The target was a DUF504 domain-containing protein from Bacteroidota.

Target sequence: MTNATNVKPAPIEKENISGLKFPDIDVLRSKDDVKARFLDLERALKLGNLEHNKIKIVFEDSEGLKQVDTTVWGVTDKRVILKQGVVIPIHRIHEVGV

Starting minibinder sequence: GKVEVEYIKISKKDPKYLYVNVYIPETRAQIILEASVDVEKGEVLKFDQPPDELPKEPEIRKAIKENMPKIYEKAREFVKEYKEKLNQ

Backbone model:
């Protein structure tokens, strides 16, 4: 569930993510939600079917809520890695639509 | 650093492509690599390694580059085995 503002996430192309600024605070407050978010990311990657299965990622930079529809190519303990080395810090992700 | 090959799959949509999920225990990173393959010949042709598509973390890049021969051999074994199963 999105628990951001009433504003719809602004669509963004992955090529435009590298210029965004991300605050340090996690957008999720609940430890259970934080764990679920990471498990959703691992599940998306672990399924191993990235062949046009775009994943919706709703995240929040310093300017507000954004959405990218793209494929996930990696997950570390801190970042989601998209194609072309583009990254999103996991603590800024509200929701992963798998 | 060490790497583990978690799984290998041939693309269902386009069997000219193979995906390798690589796990790096030191960093807990999971990275997907893409290779071009020739299933009929049972060969791996090349991995896609343009600098823009590798993770930017130096320790992750280093682990992948150091272990590319191992990753290639596992992919090659997979494609050979895949070809043999198709011929049965």
């Amino acid at each position: 569930m999105t628990n951001a503002t009433n504003v719809k996430p602004a669509p963004i192309e992955k090529e435009n993510i590298s210029g965004l600024k991300f605050p340090d605070i996690d957008v999720l407050r609940s430890k259970d939600d934080v764990k679920a978010r990471f498990l959703d990311l691992e599940r998306a990657l672990k399924l191993g079917n990235l062949e046009h299965n775009k994943i919706k990622i709703v995240f929040e930079d310093s300017e507000g809520l954004k959405q990218v529809d793209t494929t996930v190519w990696g997950v570390t303990d801190k970042r989601v890695i998209l194609k072309q080395g583009v990254v999103i810090p996991i603590h800024r992700i509200h929701e992963v639509g798998v | 650093g060490k790497v583990e090959v978690e799984y290998i799959k041939i693309s269902k949509k386009d069997p000219k492509y193979l995906y390798v999920n690589v796990y790096i225990p030191e960093t807990r990173a999971q990275i997907i690599l893409e290779a071009s393959v020739d299933v009929e010949k049972g060969e791996v042709l090349k991995f896609d390694q343009p600098p823009d598509e590798l993770p930017k973390e130096p320790e992750i890049r280093k682990a992948i580059k150091e272990n590319m021969p191992k990753i290639y051999e596992k992919a090659r074994e997979f494609v050979k085995e895949y070809k043999e199963k198709l011929n049965q």

All structures and effects on binding described here were computed, reflecting a prediction model's assessment of the interface rather than any measurement.

## Variant 1: Y19R+R28N

In the starting binder, which was the first parent sequence, Tyr19 packed against target Trp73, and Arg28 grazed target Phe38, Glu42 and Val75. Predicted binding was essentially unchanged, and the parent was kept. Arg19 retained the Trp73 contact and hydrogen-bonded to target His52, while Asn28 hydrogen-bonded to target Asp77. Arginine's long chain may have substituted for the ring.

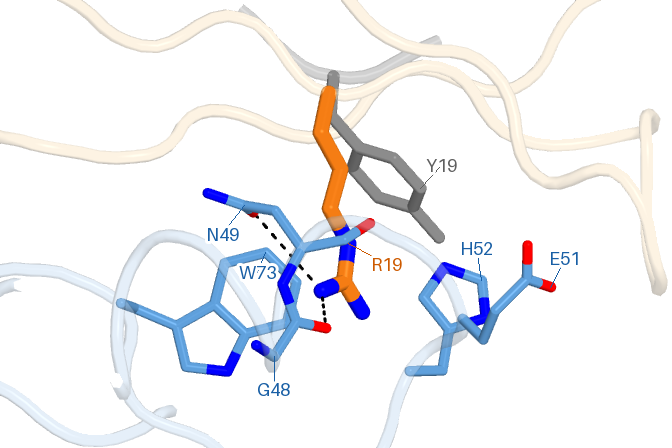
Y19R near target His52 and Trp73, with the old side chain gray, the new one orange and target residues blue. Here and below, any dashes link polar atoms that lie close in one sampled model; the description keeps to bonds found in a majority of the models.

## Variant 2: Y7D+K9E+I32N

Binder Tyr7 hydrogen-bonded to the backbone of target Gly48, which Lys9 brushed, and Ile32 packed on target Leu45, Leu50 and Trp73. The variant scored below the parent sequence and was dropped. Asp7 made no lasting contact, whereas Asn32 still packed on Leu45 and Trp73. Two new carboxylates may have suited this partly nonpolar region poorly.

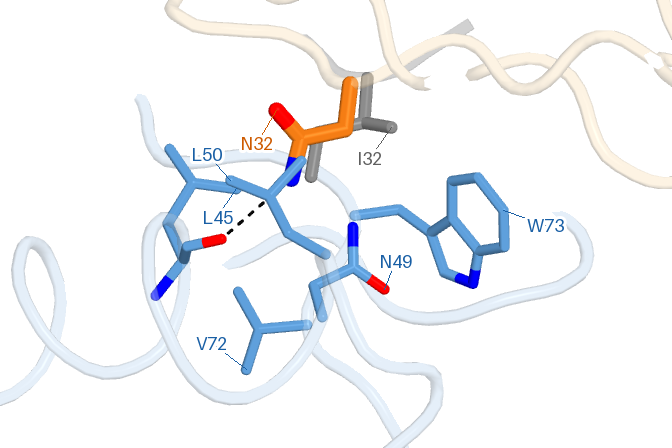
I32N beside target Leu45, Asn49, Leu50 and Trp73.

## Variant 3: Y7A+I31K+E53I

Besides Tyr7, the target Gly48 partner, these swaps replaced two lightly engaged binder residues: Ile31, near target Trp73, Gly74 and Ile81, and Glu53, near target Gly85. Predicted binding was sharply reduced, with no reliable docking. Placing a charged lysine near nonpolar groups may have been costly, although no swap was isolated.

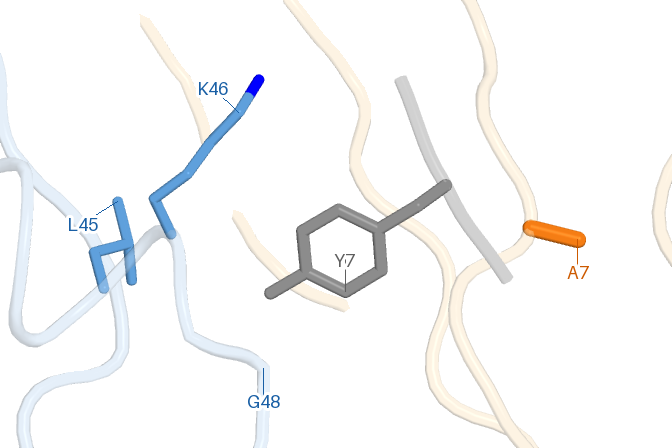
Y7A overlaid on the parent's pose, near target Leu45, Lys46 and Gly48.

## Variant 4: A29I+Q30K+E57D

Binder Ala29 rested on target Thr76, Gln30 packed on target Leu45 and paired backbones with Val75, and Glu57 formed a salt bridge with target Arg79. The modelled interaction became much weaker, and the binder's placement was uncertain. Isoleucine could have crowded the paired strands, and the shorter aspartate may have fallen short of Arg79.

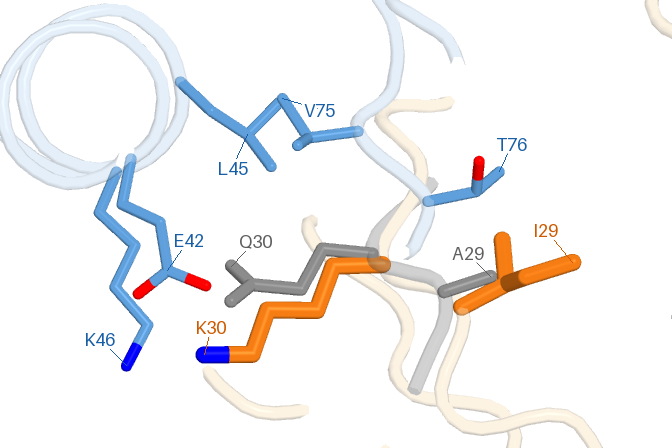
Q30K and A29I near target Leu45, Val75 and Thr76.

## Variant 5: S11D+D52E

Binder Ser11 hydrogen-bonded to target Glu51, while Asp52 had no persistent partner. This variant scored level with the parent, which was retained. Asp11 bonded to target His52 instead, and binder Lys12 and Lys13 lost their backbone bonds to Glu51. New packing of binder Tyr7 and Lys9 on target Leu50 may have compensated.

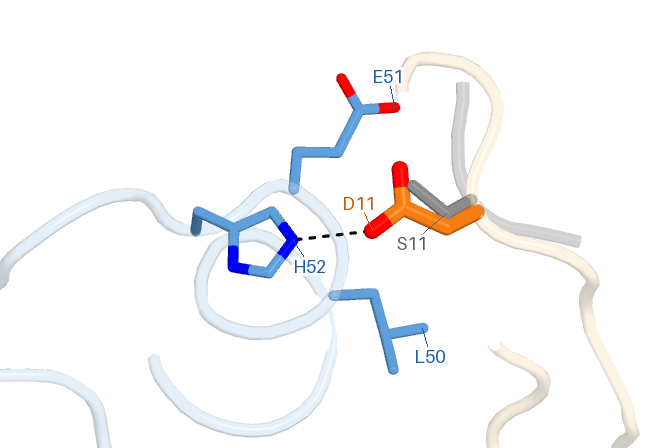
S11D beside target Leu50, Glu51 and His52.

## Variant 6: S11T+K13N

Binder Ser11 and the backbone of Lys13 both hydrogen-bonded to target Glu51, and Lys13 also lay against Glu51 and His52. The swaps left predicted binding about the same and were not adopted. Thr11 only skimmed His52 and Asn13 disengaged, while binder Arg28 and Gln30 bonded to target Asp77 and Glu42, respectively. The original loop contacts therefore appeared replaceable.

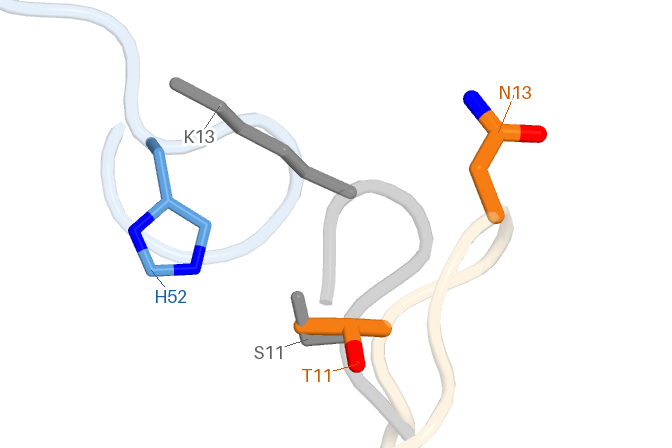
K13N and S11T near target His52, with the old binder overlaid on the new pose.

## Variant 7: E53R+I60E

Binder Glu53 made slight contact with target Gly85, and helix residue Ile60 packed on target Thr76. The variant scored far below the parent sequence and gave no dependable complex. Arginine may have been repelled by target Lys83, or glutamate may have been a poor replacement for a hydrophobic packing residue.

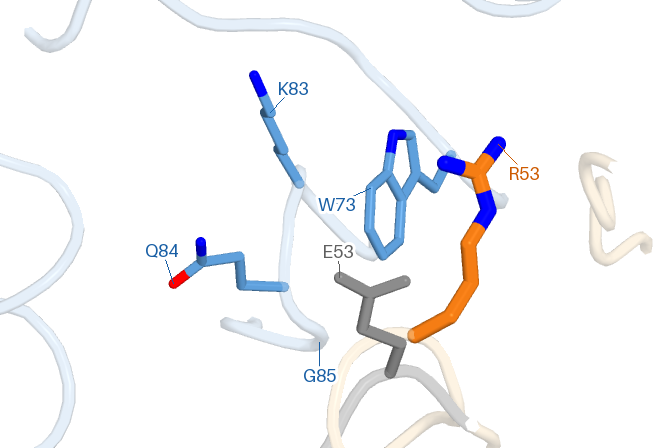
E53R near target Trp73, Lys83, Gln84 and Gly85.

## Variant 8: Y7R+Q30L

Binder Tyr7 bonded to the target Gly48 backbone, and Gln30 touched target Leu45 and Val75. The modelled interaction was neither stronger nor weaker, so the parent stood. Arg7 grazed target Leu50, and Leu30 packed on target Leu45 and Lys46 while preserving the backbone bond to Val75. That bond needs no particular side chain, which may explain the tolerance.

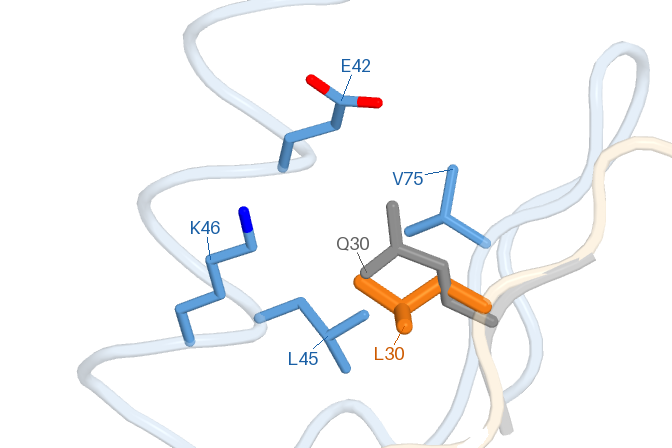
Q30L among target Glu42, Leu45, Lys46 and Val75.

## Variant 9: N21G+L54F

Binder Asn21 lightly brushed target Leu45, and loop residue Leu54 had no stable contact. Predicted binding improved, and this variant became the parent sequence. Gly21 had no steady partner, but Phe54 packed on target Ile81, taking over from Pro55. Binder Tyr19, Arg28 and Gln30 gained polar contacts with target His52, Asp77 and Glu42, respectively. The larger ring plausibly reached a hydrophobic surface that leucine had missed, though Gly21 may also have contributed.

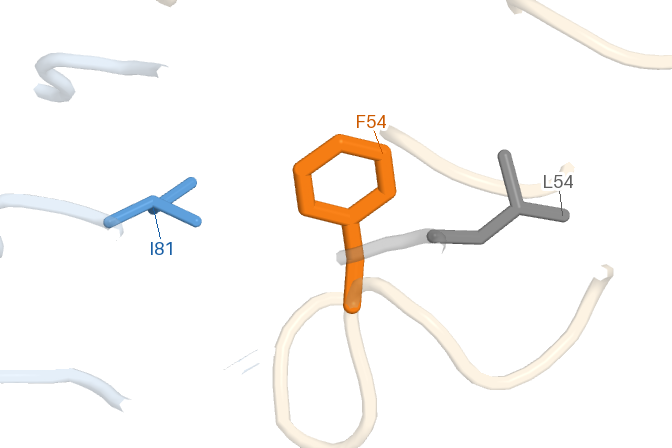
L54F beside target Ile81.

## Variant 10: I31L+F54L+P55Y

In the new parent, Ile31 grazed target Trp73, Gly74 and Ile81, Phe54 packed on Ile81, and Pro55 sat against target Gly85. The modelled interaction weakened greatly, leaving no trustworthy binding geometry. Leu54 had been compatible with docking in the starting binder, so the loss probably also involved Leu31 or the exchange of a rigid proline for bulky tyrosine.

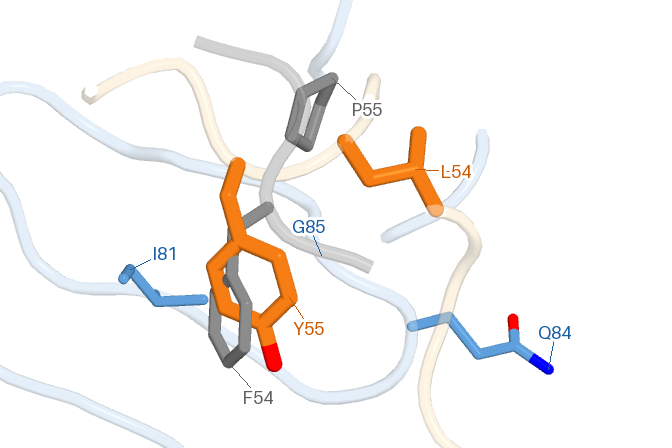
F54L and P55Y near target Ile81, Gln84 and Gly85.

## Variant 11: A29Q+I32Y

Binder Ala29 contacted target Thr76, while Ile32 packed on target Leu45, Asn49 and Trp73 and paired with the Trp73 backbone. A large reduction in predicted binding followed, and the docking was unresolved. Both swaps enlarged side chains on the strand adjoining the target, where space was probably limited.

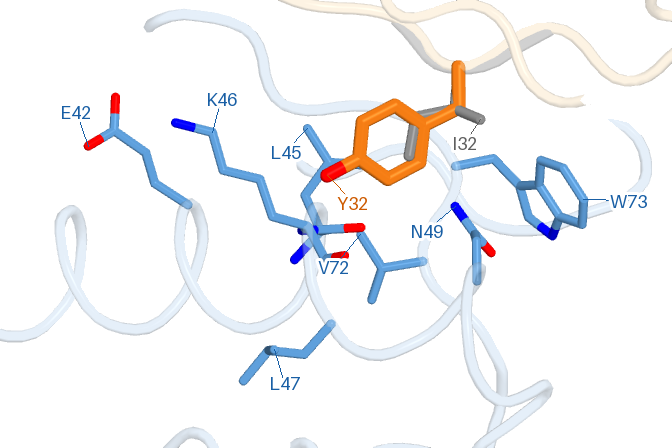
I32Y overlaid on the parent's pose, near target Leu45, Asn49 and Trp73.

## Variant 12: I31L+E53P+E57Q

Binder Ile31 lay loosely by target Trp73, Gly74 and Ile81. Glu53 packed on target Gln84 and shared a backbone hydrogen bond with Gly85, and Glu57 paired with target Arg79. The variant scored well below its parent, without a credible bound arrangement. Proline restricts the backbone and lacks an amide hydrogen, while glutamine cannot form a salt bridge, so either could have loosened this loop.

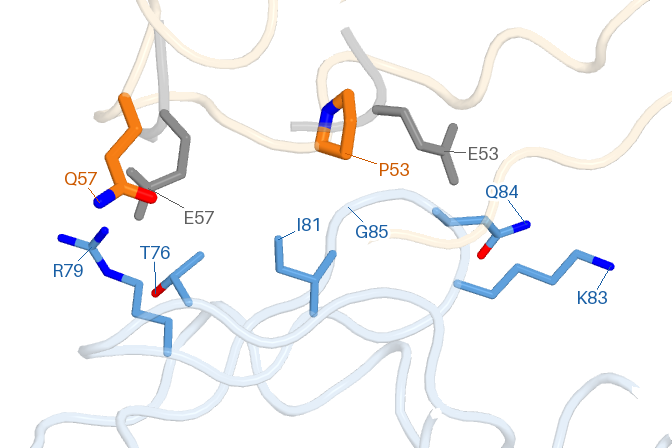
E53P and E57Q overlaid on the parent's pose, near target Arg79, Gln84 and Gly85.

## Variant 13: Y19H+E53L

Binder Tyr19 hydrogen-bonded to target His52 and packed on His52 and Trp73, and Glu53 engaged target Gln84 and Gly85. Predicted binding was reduced, and the swaps were discarded. His19 contacted target Asn49 and Leu50 instead. Leu53 kept the Gly85 bond and reached Trp73, but binder Ile32 and Glu34 stopped packing on that ring. Losing the Tyr19 link to His52 may have contributed.

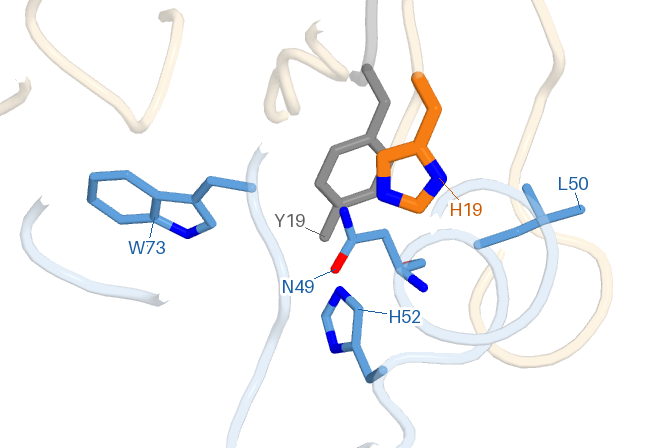
Y19H near target Asn49, Leu50, His52 and Trp73.

## Variant 14: Y19H+E53R

The same binder residues were replaced: Tyr19, at target His52 and Trp73, and Glu53, at target Gln84 and Gly85. Here the modelled interaction became far weaker than the parent's. His19 bonded to target Asn49, while Arg53 lost the Gly85 backbone bond. Only position 53 differed from variant 13, so arginine was the less favorable residue there, perhaps because of nearby target Lys83.

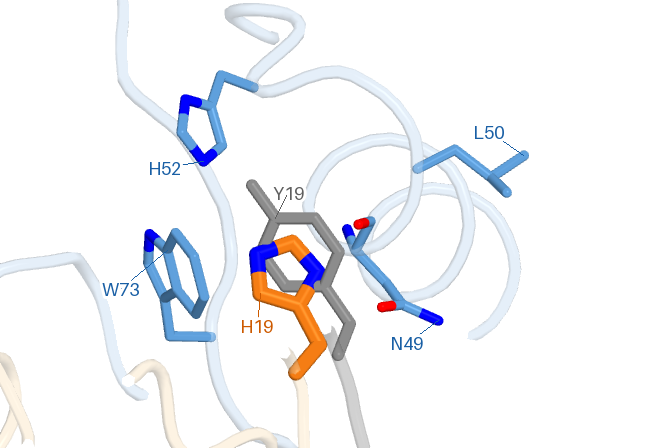
Y19H beside target Asn49, Leu50, His52 and Trp73.

## Variant 15: A29I+E57T

Binder Ala29 packed on target Thr76, and Glu57 neutralized target Arg79. Predicted binding dropped steeply, and no convincing complex emerged. As in variant 4, added bulk at position 29 coincided with a shorter side chain at 57, so crowding could not be distinguished from loss of the salt bridge.

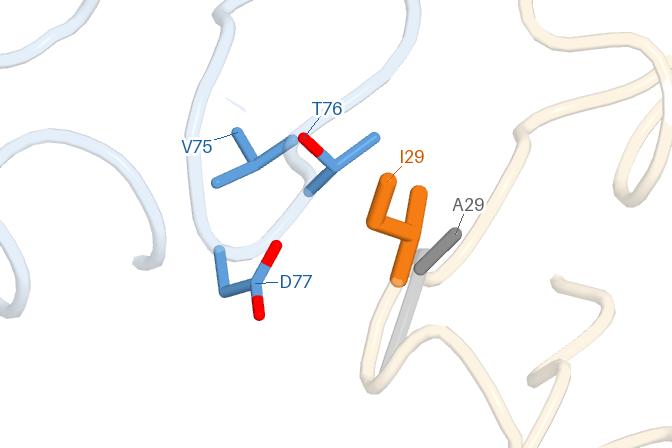
A29I overlaid on the parent's pose, near target Val75, Thr76 and Asp77.

## Variant 16: S11E+F54H

Binder Ser11 had no steady contact in this parent, whereas Phe54 packed on target Ile81. The pair scored much lower than the parent sequence, and its position on the target was indeterminate. Since position 11 had tolerated aspartate and threonine, the likelier cause was a polar histidine facing Ile81.

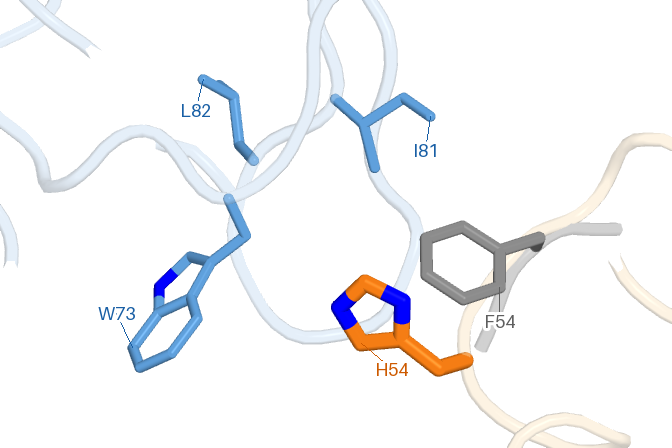
F54H overlaid on the parent's pose, near target Trp73, Ile81 and Leu82.

## Variant 17: Y7R+I32N+P58G

Binder Tyr7 and Pro58 lacked stable contacts, and Ile32 packed on target Leu45, Asn49 and Trp73. The modelled interaction became stronger, and all three swaps were kept. Arg7 packed on target Lys46, and Asn32 retained Leu45, Asn49 and the Trp73 backbone bond. Gly58 had no steady partner, while binder Tyr17 reached target His52 and Tyr19 moved from Trp73 toward Asn49. Because Y7R and I32N had each appeared earlier without a gain, the benefit probably depended on their context or on Gly58.

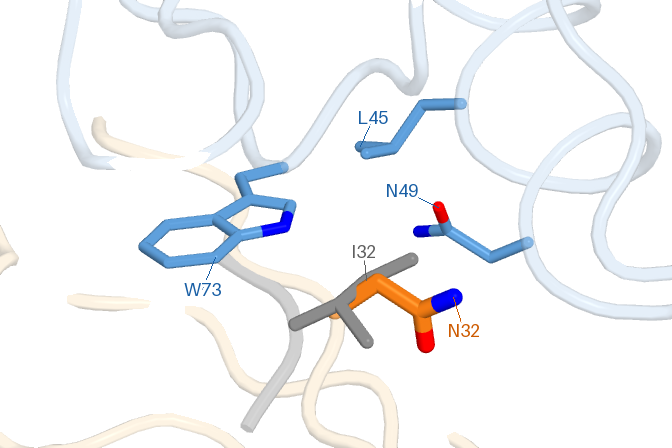
I32N beside target Leu45, Asn49 and Trp73.

## Final design and target preferences

Variant 17 was the best design overall. It carried Y7R+N21G+I32N+L54F+P58G and scored far above the starting binder, with a confidently predicted interface.

Final sequence: GKVEVERIKISKKDPKYLYVGVYIPETRAQINLEASVDVEKGEVLKFDQPPDEFPKEGEIRKAIKENMPKIYEKAREFVKEYKEKLNQ

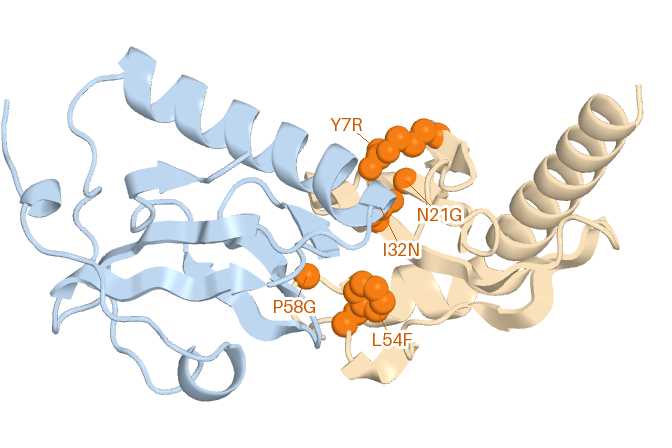
The final complex, with the target pale blue, the binder pale orange and side chains differing from the start as orange spheres.

The predictions favored a binder strand pairing through positions 30 and 32 with the backbone of target Val75 and Trp73. Compact side chains suited this strand: alanine at 29, and asparagine or isoleucine at 32, depending on context. Position 30 accepted glutamine or leucine.

On one flank, the preferred binder had Glu53 and hydrophobic Phe54 against target Trp73, Pro55 against target Ile81 and Gly85, and Glu57 opposite target Arg79. On the other, binder Tyr17, Tyr19 and Glu34 surrounded target His52, while the long chains of Arg7 and Lys9 packed on target Lys46 and Leu50. Binder Arg28 paired with target Asp77, although this position and the loop at 11 and 13 tolerated swaps.

Predicted binding was reduced in every variant that enlarged Ala29 or replaced Ile31, Glu53, Phe54 or Glu57. These changes, especially arginine at 53, appeared best avoided, as did tyrosine at 32 and acids at 7 and 9. Because the swaps were always combined, most individual assignments remained inferences.